# Redesigning an antibody Fv against a DUF2442 domain-containing protein

The target was a DUF2442 domain-containing protein from Eubacteriales.

Target sequence: MKIRMVGTHWEGDDLSGIFLDITFSNEQTVLLPLTEKAHDLAFTELLEDDRICRPKTDGDRVYWVGGPSLSCAEILQMVRGNSG

Starting heavy (HC) and light (LC) chains, each numbered sequentially: VH: EVQLQQSGTVLARPGTSVKMSCKASGYIFTNYSIHWVKQRPGQGLEWIGSIDPKKGKTNYKQKFKGKAKLTAVTSASTAYMEVNSLTNEDSAVYYCTRSGFSHSLLYWGQGTLVTVSA VL: DIQMTQTTSSLSASLGDRVTIGCRASQDIKGALNWYQQKPDGAVRLLIYYTDDLVSGVPSRFSGSGSGTHFSLTISNLEQEDIGTYFCHQSYSGIRTFGSGTKLEIK

Folding the sequences together gives this model.
Amino acid sequence: MKIRMVGTHWEGDDLSGIFLDITFSNEQTVLLPLTEKAHDLAFTELLEDDRICRPKTDGDRVYWVGGPSLSCAEILQMVRGNSG
Amino acid sequence: EVQLQQSGTVLARPGTSVKMSCKASGYIFTNYSIHWVKQRPGQGLEWIGSIDPKKGKTNYKQKFKGKAKLTAVTSASTAYMEVNSLTNEDSAVYYCTRSGFSHSLLYWGQGTLVTVSA
Amino acid sequence: DIQMTQTTSSLSASLGDRVTIGCRASQDIKGALNWYQQKPDGAVRLLIYYTDDLVSGVPSRFSGSGSGTHFSLTISNLEQEDIGTYFCHQSYSGIRTFGSGTKLEIK
């Protein structure tokens, strides 16, 4: 299963949460909160110059140019409820 | 596959109201906002407003406050727009569209034509 | 509300041409600029989101650029199916706004 498209999403006009919006090759969509990464400097630095709004994919991962990445396996694990 | 299926053409008299529907499928309805867009004949696209179906929160362009009412029935995965006090200026195609990446409008319905005539 | 301006209302070009459609915002929109194509039959689709991110399935001859208040859509190697009207749209504000549209015709 490959990642077909990715972008960033916020609920309404409130920036209390930041989400990855991911479409997989089977057309399933996932809205993945980034709350688990709130304490990860590589991710919090993405708020500079709105870099967090520019996620990219090569099919196997989500990444930010010059920044962190999330593999498909990591994304699926985060989806399955590693919300603690 | 994400689909937004809109209700059919409406022929209406001035001073009446119309309520149109937008039935969503292929995704978790409460995860994304539904937006509504107006297009008069020969004119461009005009954003009306949006509804967050999870929270019921609506947002409207000022000119449509009190004119359009957005609702959603989550058990039916359906959003609705009611336009009241119809005039000729309300004759238009109305699109529903689902939010997407960076608050863009990723999936679009086919449009509902409303014609208001005396 | 943030005003979006597309000064060119219509554009005529030949197959194979490169065309560029401009869009200006009345204030900085932090790159939250999207482009839509409306086909002659009325169907609308998102082409590009957040300035330059291409939607999957949209041909790579479409590209976006810009920053601040100035943005553009470029179509290289123009094809017959590119006939339609192109709208810019800002999604920075909770109150969304569209540009007036640029109609593209193939001669």
């Amino acid at each position: 299963m490959k990642i077909r498209m990715v972008g960033t999403h916020w609920e309404g006009d409130d920036l209390s949460g930041i989400f990855l919006d991911i479409t997989f090759s089977n057309e399933q969509t996932v809205l993945l909160p980034l709350t688990e990464k709130a304490h990860d400097l590589a991710f919090t630095e993405l708020l500079e110059d709105d870099r967090i709004c520019r996620p990219k994919t090569d099919g196997d991962r989500v990444y930010w140019v010059g920044g962190p990445s999330l593999s498909c396996a990591e994304i699926l694990q985060m989806v399955r409820g590693n919300s603690g | 596959e994400v689909q937004l299926q809109q209700s059919g053409t409406v022929l209406a008299r001035p001073g009446t109201s119309v309520k149109m529907s937008c039935k969503a499928s292929g995704y978790i309805f409460t995860n994304y906002s539904i937006h509504w867009v107006k297009q008069r004949p020969g004119q461009g696209l005009e954003w009306i407003g949006s509804i967050d179906p999870k929270k019921g929160k609506t947002n409207y362009k000022q000119k449509f406050k009190g004119k359009a009412k957005l609702t959603a029935v989550t058990s039916a995965s359906t959003a609705y727009m009611e336009v009241n006090s119809l005039t000729n200026e309300d004759s238009a195609v109305y699109y529903c569209t689902r939010s997407g990446f960076s608050h863009s409008l990723l999936y679009w319905g086919q449009g509902t034509l409303v014609t208001v005539s005396a | 509300d943030i005003q979006m301006t597309q000064t060119t209302s219509s554009l005529s070009a030949s197959l194979g041409d490169r065309v560029t459609i401009g869009c200006r915002a009345s204030q900085d929109i932090k790159g939250a600029l999207n482009w839509y194509q409306q086909k002659p039959d009325g169907a609308v689709r998102l082409l590009i989101y957040y300035t330059d991110d291409l939607v999957s399935g949209v041909p790579s001859r479409f590209s976006g650029s810009g920053s601040g208040t100035h943005f553009s859509l470029t179509i290289s190697n123009l094809e017959q199916e590119d006939i339609g009207t192109y709208f810019c749209h800002q999604s920075y504000s909770g109150i969304r706004t569209f540009g007036s549209g640029t109609k593209l015709e193939i001669k």

All structures and binding effects here came from computation, not measurement.

## Round 1: HC asparagine 31 to leucine

HC Asn31, in CDR-H1, rested against target Leu31. With leucine there, the binder's hold was predicted to stay about the same, so the starting design remained the running best. Leucine kept that contact and added a backbone hydrogen bond to target His9, but its greater hydrophobicity apparently bought little.

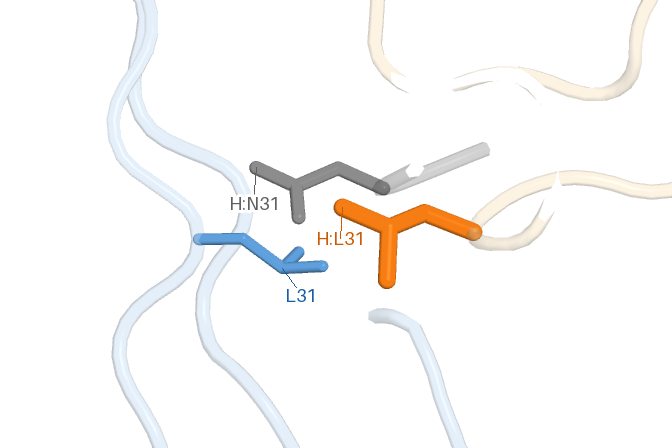
HC asparagine 31 to leucine beside target Leu31, with the old side chain gray, the new one orange and target residues blue. Here and below, any dashes link polar atoms that lie close in one sampled model; a bond that most other predictions lack is treated as absent in the text.

## Round 2: HC asparagine 31 to aspartate, HC tyrosine 32 to valine

HC Asn31 touched target Leu31, while neighboring HC Tyr32 packed against target Asp21 and hydrogen-bonded to it. The variant was modelled as a weaker binder and dropped. It had no reliable pose. Valine cannot replace the tyrosine's hydrogen bond, a plausible cause, though the changes were not separated here.

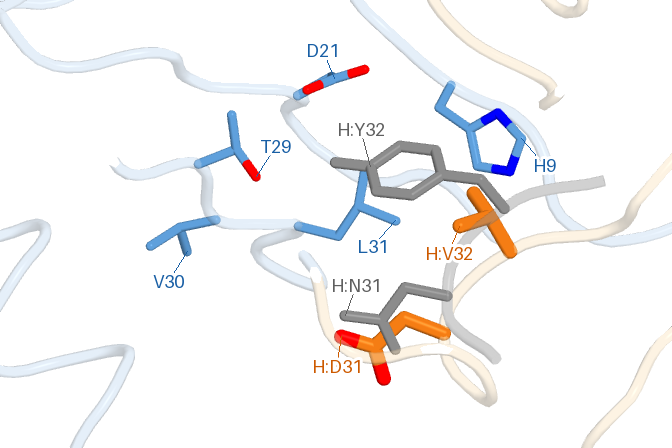
HC asparagine 31 to aspartate and tyrosine 32 to valine, with target Asp21, Thr29 and Leu31.

## Round 3: HC tyrosine 32 to phenylalanine, LC valine 55 to proline

HC Tyr32 bonded to target Asp21, and LC Val55 in CDR-L2 grazed target Met5. Following these changes, predicted binding fell sharply, and both were discarded. The complex could not be modelled confidently. Phenylalanine lacks the bonding hydroxyl and proline may have distorted its loop; either could have been responsible.

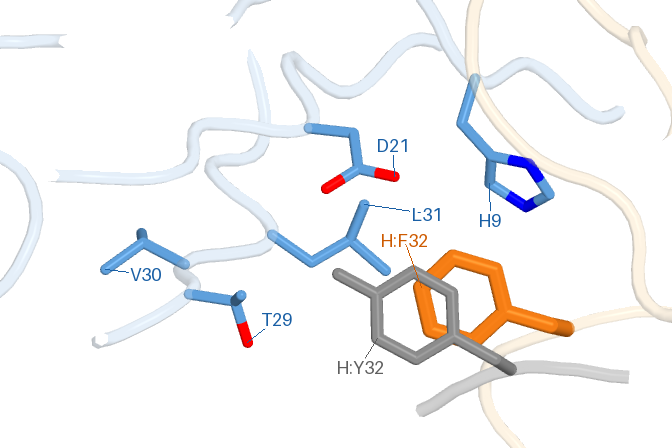
HC tyrosine 32 to phenylalanine, with target Asp21, Thr29 and Leu31.

## Round 4: HC phenylalanine 101 to proline, LC aspartate 52 to phenylalanine

HC Phe101 in CDR-H3 lay across target Met5, Val6, Gly7 and Asp21, and LC Asp52 in CDR-L2 formed a salt bridge with target Arg54. The new complex was predicted to be tighter, and this became the running best.

Proline retained the Gly7 and Asp21 contacts, and LC Phe52 packed against Arg54. HC Tyr32 gained contacts with target Thr29 and Leu31, while LC Asp53 lost its salt bridge to target Lys56. Proline may have stiffened CDR-H3, and aromatic rings pair well with arginine, but neither change could claim the credit alone.

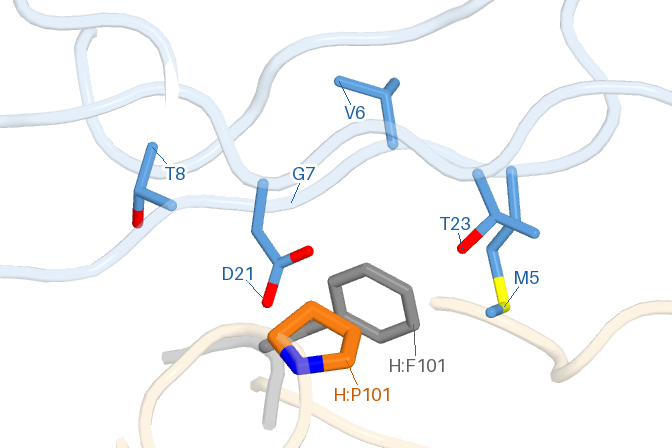
HC phenylalanine 101 to proline, with target Met5, Val6, Gly7 and Asp21.

## Round 5: HC tyrosine 27 to glutamate

HC Tyr27 in CDR-H1 only brushed target Thr29. With glutamate present, the hold was expected to tighten, and the change was carried forward. The new residue had no lasting contact with the target, so contacts did not explain the gain.

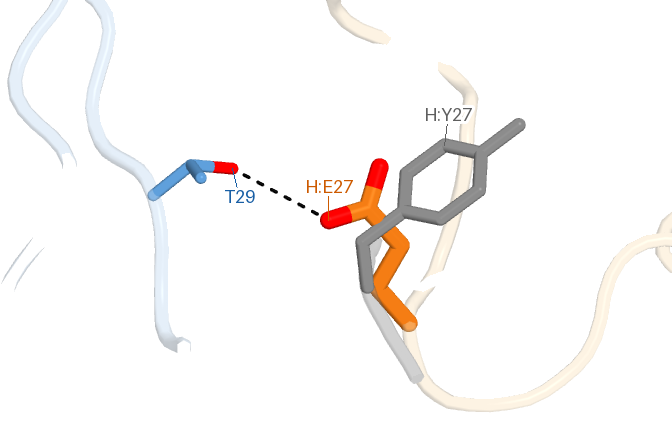
HC tyrosine 27 to glutamate, near target Thr29.

## Round 6: HC serine 102 to methionine, LC glycine 31 to aspartate

HC Ser102 in CDR-H3 made a backbone-to-backbone hydrogen bond with target Thr8 and packed against Trp10. LC Gly31 in CDR-L1 had no regular partner. The variant was predicted to be a badly compromised binder and was dropped. No dependable pose emerged. Methionine may have crowded the target's strand, although the aspartate could also have contributed.

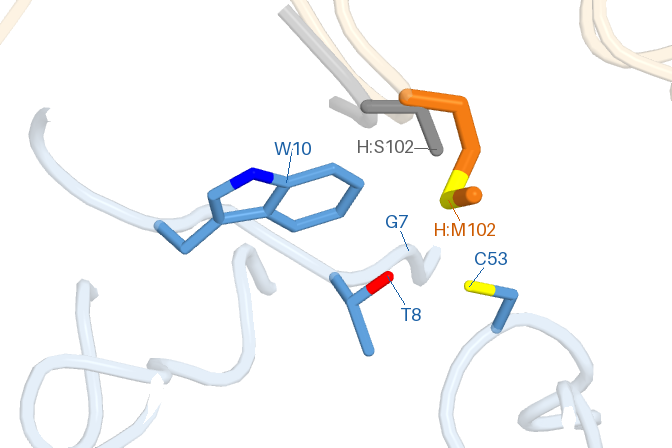
HC serine 102 to methionine, with target Gly7, Thr8, Trp10 and Cys53.

## Round 7: HC serine 102 to methionine

This time only HC Ser102, the partner of target Thr8 and Trp10, changed. Computed binding was greatly reduced, and the serine stayed. The pose was again unreliable. Methionine was therefore enough by itself, probably because this close backbone pairing favored a small side chain.

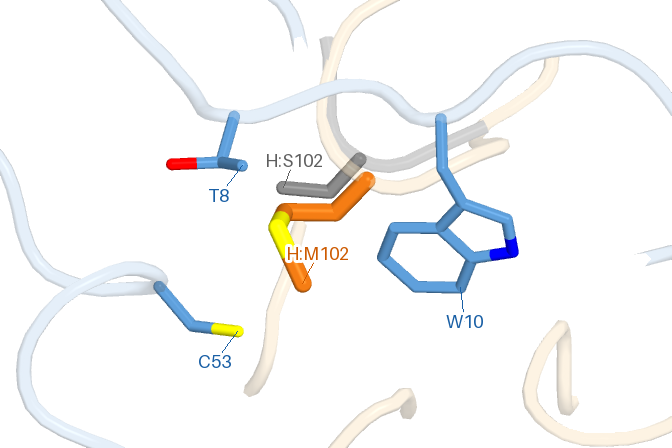
HC serine 102 to methionine, with target Thr8, Trp10 and Cys53.

## Round 8: HC asparagine 31 to aspartate, HC proline 101 to phenylalanine

HC Asn31 now skimmed target Leu31, and HC Pro101 sat against target Gly7 and Asp21. The modelled complex was looser than with the running best, so neither change was kept.

Aspartate packed against Leu31, and phenylalanine again reached target Met5 and Val6. However, HC Tyr32, HC Leu106 and LC Tyr49 lost packing against target Thr29, Met5 and Val6, respectively, despite gains elsewhere on LC. The large ring may have displaced its neighbors.

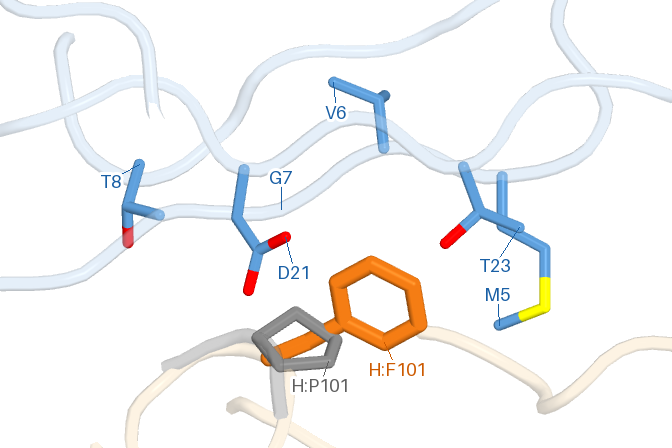
HC proline 101 to phenylalanine, with target Met5, Val6, Gly7 and Asp21.

## Round 9: HC tyrosine 32 to histidine, LC serine 56 to tryptophan

HC Tyr32 bonded to target Asp21 and also touched Thr29 and Leu31, while LC Ser56 in CDR-L2 touched target Arg4. With both changes present, the hold was predicted to tighten, giving a new running best.

Histidine preserved the Asp21 hydrogen bond, as valine and phenylalanine could not, and still touched Leu31. Tryptophan covered target Arg4 and Met5, though LC Tyr49 lost contact with Met5. A broad ring plausibly suited those long side chains, but the two contributions were not isolated.

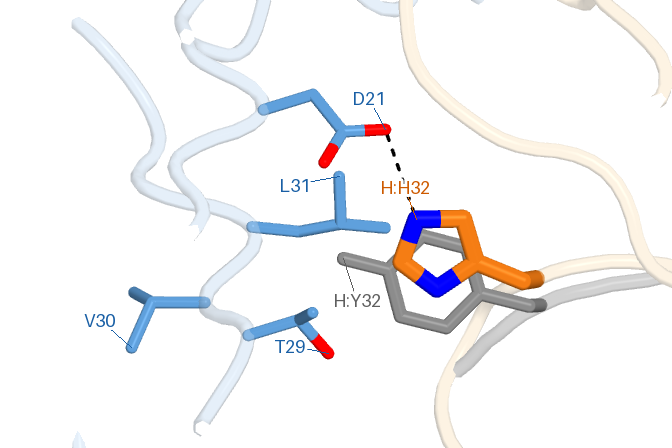
HC tyrosine 32 to histidine, with target Asp21, Thr29 and Leu31.

## Round 10: LC tyrosine 50 to lysine

LC Tyr50 in CDR-L2 leaned on target Cys53 and Arg54. The variant was modelled as a much weaker binder and rejected. Lysine scarcely reached those residues, and CDR-H3 lost packing against target Gly7 and Trp10. Trading a flat ring for a positive charge beside an arginine was the likely problem.

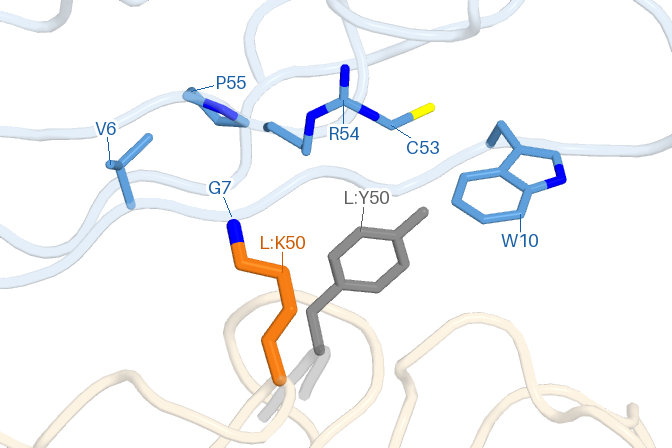
LC tyrosine 50 to lysine, with target Trp10, Cys53, Arg54 and Pro55.

## Round 11: HC asparagine 31 to methionine

HC Asn31 lay against target Leu31. Following the change, predicted binding was essentially unaltered, and asparagine stayed. Methionine also reached target Phe19, but extra nonpolar contact here again seemed to matter little.

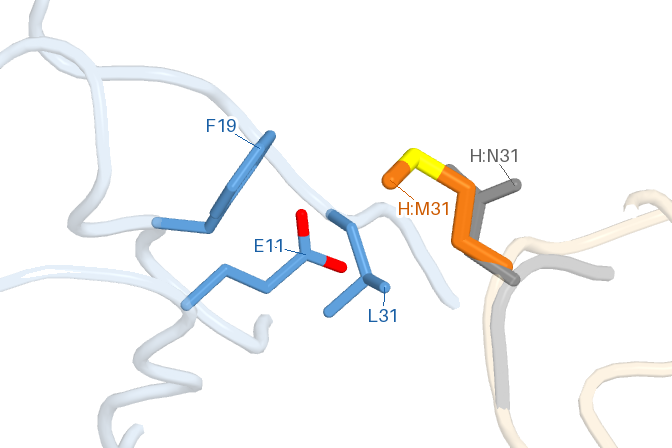
HC asparagine 31 to methionine, with target Phe19 and Leu31.

## Round 12: LC tryptophan 56 to serine, LC glycine 94 to serine

LC Trp56 covered target Arg4 and Met5, while LC Gly94 in CDR-L3 had no persistent contact. The complex was computed to be looser, and the running best stood.

LC Ser94 gained hydrogen bonds to target Asp13, but LC Ser56 hardly touched Arg4 or Met5, and HC His32 lost target Leu31. Losing the ring probably outweighed the new bonds, though a cost from replacing glycine remained possible.

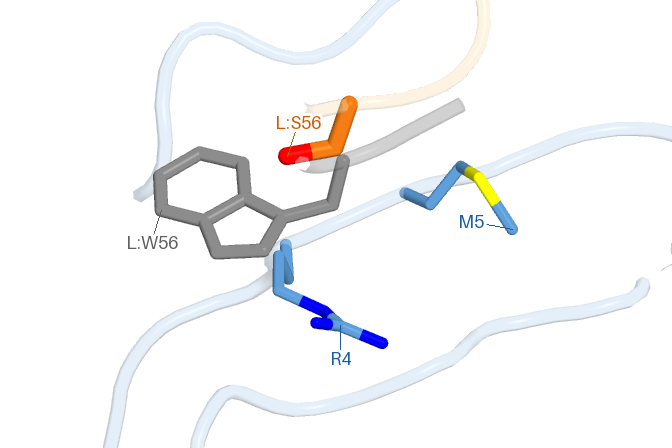
LC tryptophan 56 to serine, with target Arg4 and Met5.

## Round 13: LC tyrosine 50 to phenylalanine, LC tryptophan 56 to tyrosine

LC Tyr50 contacted target Cys53 and Arg54, and LC Trp56 contacted target Arg4 and Met5. With both swapped, the predicted hold was about level, and neither was adopted.

Both new rings kept those partners. LC Phe50 added target Trp10 and Leu15, and LC Lys30 and Tyr92 engaged target Asp14. Having an aromatic ring at each site seemed more important than which one.

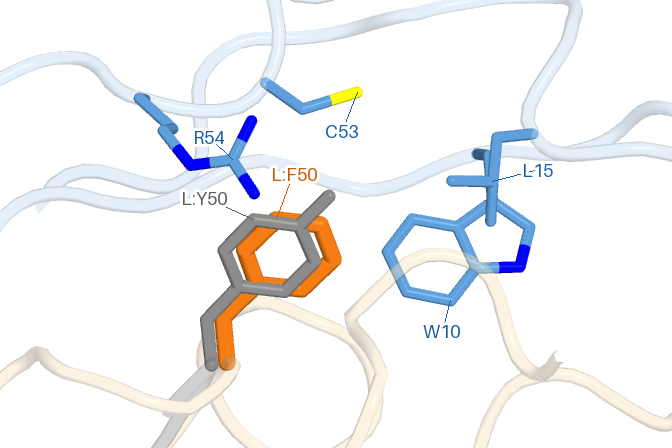
LC tyrosine 50 to phenylalanine, with target Trp10, Leu15, Cys53 and Arg54.

## Round 14: HC asparagine 31 to aspartate

HC Asn31, against target Leu31, was changed alone. The variant was predicted to be equivalent to the running best and was not kept. Aspartate made the same contact. This tolerance suggested that the losses in rounds 2 and 8 came from HC Val32 and HC Phe101, although those backgrounds differed.

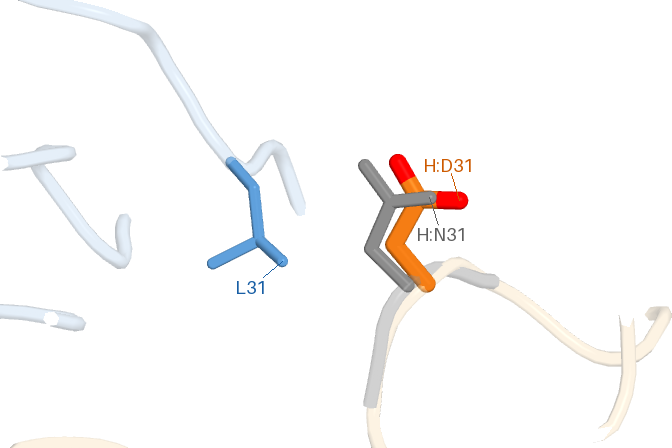
HC asparagine 31 to aspartate, beside target Leu31.

## Round 15: HC arginine 98 to tyrosine, LC tyrosine 49 to aspartate

HC Arg98, at the base of CDR-H3, grazed target Thr29. Framework residue LC Tyr49 packed against target Val6 and hydrogen-bonded to its backbone. Following these changes, predicted binding dropped steeply, and both were discarded. No trustworthy pose was found. Aspartate was probably too short and polar to stand in for tyrosine, but losing the arginine could also have unsettled CDR-H3.

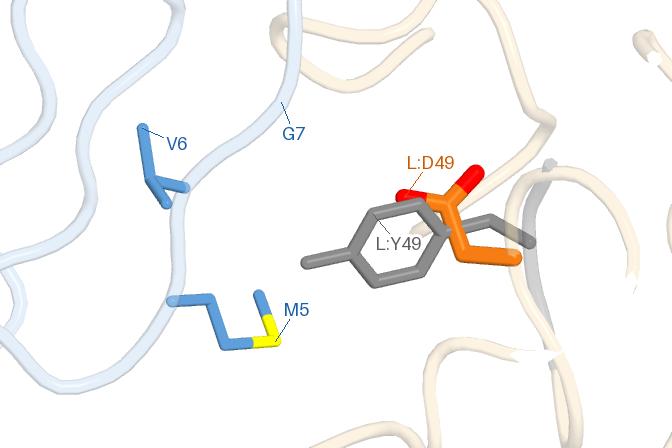
LC tyrosine 49 to aspartate, laid onto the earlier design's pose, with target Met5, Val6 and Gly7.

## Round 16: HC lysine 55 to tyrosine, LC serine 91 to valine

HC Lys55 in CDR-H2 and LC Ser91 in CDR-L3 lightly touched target Glu11 and Trp10, respectively. The modelled complex was about as tight as the running best, which was retained. HC Tyr55 found no stable partner, while LC Val91 and Tyr50 packed against Trp10. That packing either added little or was offset by losing the lysine.

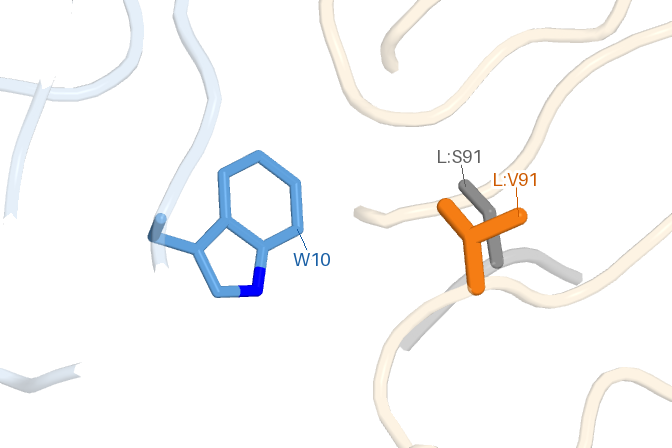
LC serine 91 to valine, beside target Trp10.

## Round 17: HC serine 102 to methionine, LC phenylalanine 52 to leucine

HC Ser102 paired with target Thr8 and touched Trp10, and LC Phe52 lay against target Arg54. With both replaced, the hold was predicted to loosen greatly, and the running best stood.

Methionine kept the backbone bond and packed against target Thr8, Trp10 and Cys53, and leucine still touched Arg54, but LC Tyr49 lost its packing on target Val6. Given round 7, methionine was the likelier cause, its bulk perhaps straining the fit despite the extra contacts.

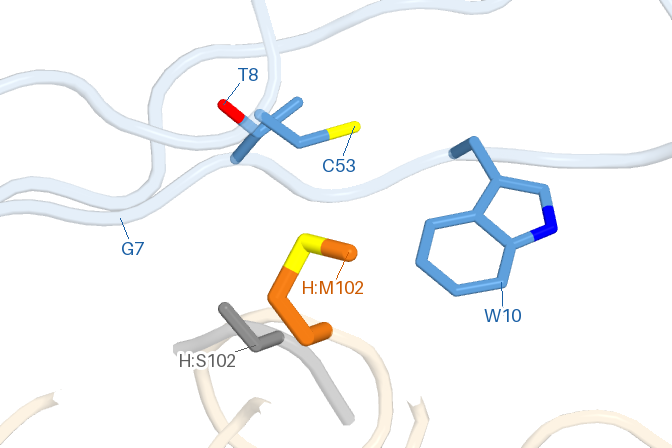
HC serine 102 to methionine, with target Gly7, Thr8, Trp10 and Cys53.

## The final design

The overall best came from round 9 and was predicted to bind far better than the start, with a confidently modelled interface. It carried HC Glu27, His32 and Pro101, plus LC Phe52 and Trp56.

Final sequence: VH: EVQLQQSGTVLARPGTSVKMSCKASGEIFTNHSIHWVKQRPGQGLEWIGSIDPKKGKTNYKQKFKGKAKLTAVTSASTAYMEVNSLTNEDSAVYYCTRSGPSHSLLYWGQGTLVTVSA VL: DIQMTQTTSSLSASLGDRVTIGCRASQDIKGALNWYQQKPDGAVRLLIYYTFDLVWGVPSRFSGSGSGTHFSLTISNLEQEDIGTYFCHQSYSGIRTFGSGTKLEIK

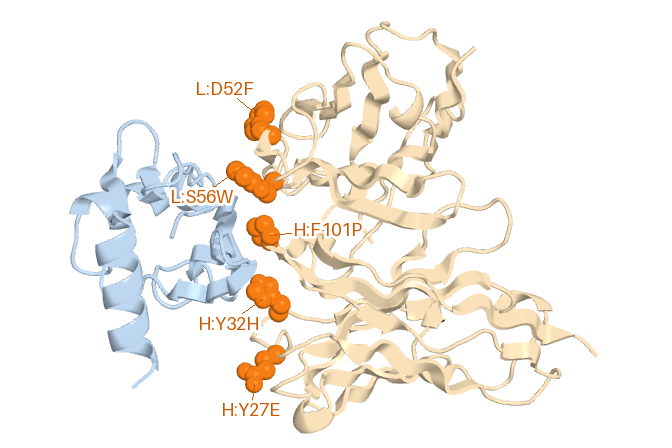
The final complex, with the target pale blue, the binder pale orange and side chains that differ from the start as orange spheres.

## What this target wants

The predictions favored a close fit along the target's strand from Arg4 to Trp10. HC Ser102 paired with the Thr8 backbone, HC His103 and LC Tyr49 bonded to the backbones of Trp10 and Val6, and compact HC Pro101 sat over Gly7. Target Asp21 appeared to want a hydrogen-bonding ring, histidine or tyrosine, at HC 32.

The favored designs also placed aromatic rings at LC 50 and 52 against target Arg54, and at LC 56 over target Arg4 and Met5, though the evidence for 52 and 56 came only from paired changes. Glutamate was preferred to tyrosine at HC 27 for unclear reasons, while HC 31 tolerated leucine, methionine and aspartate.

The predictions argued most clearly against methionine at HC 102 and lysine at LC 50. Less directly, they discouraged phenylalanine at HC 101, losing the hydrogen bond at HC 32, and shrinking LC 49 or 56. Extra contacts alone were a poor guide to predicted binding.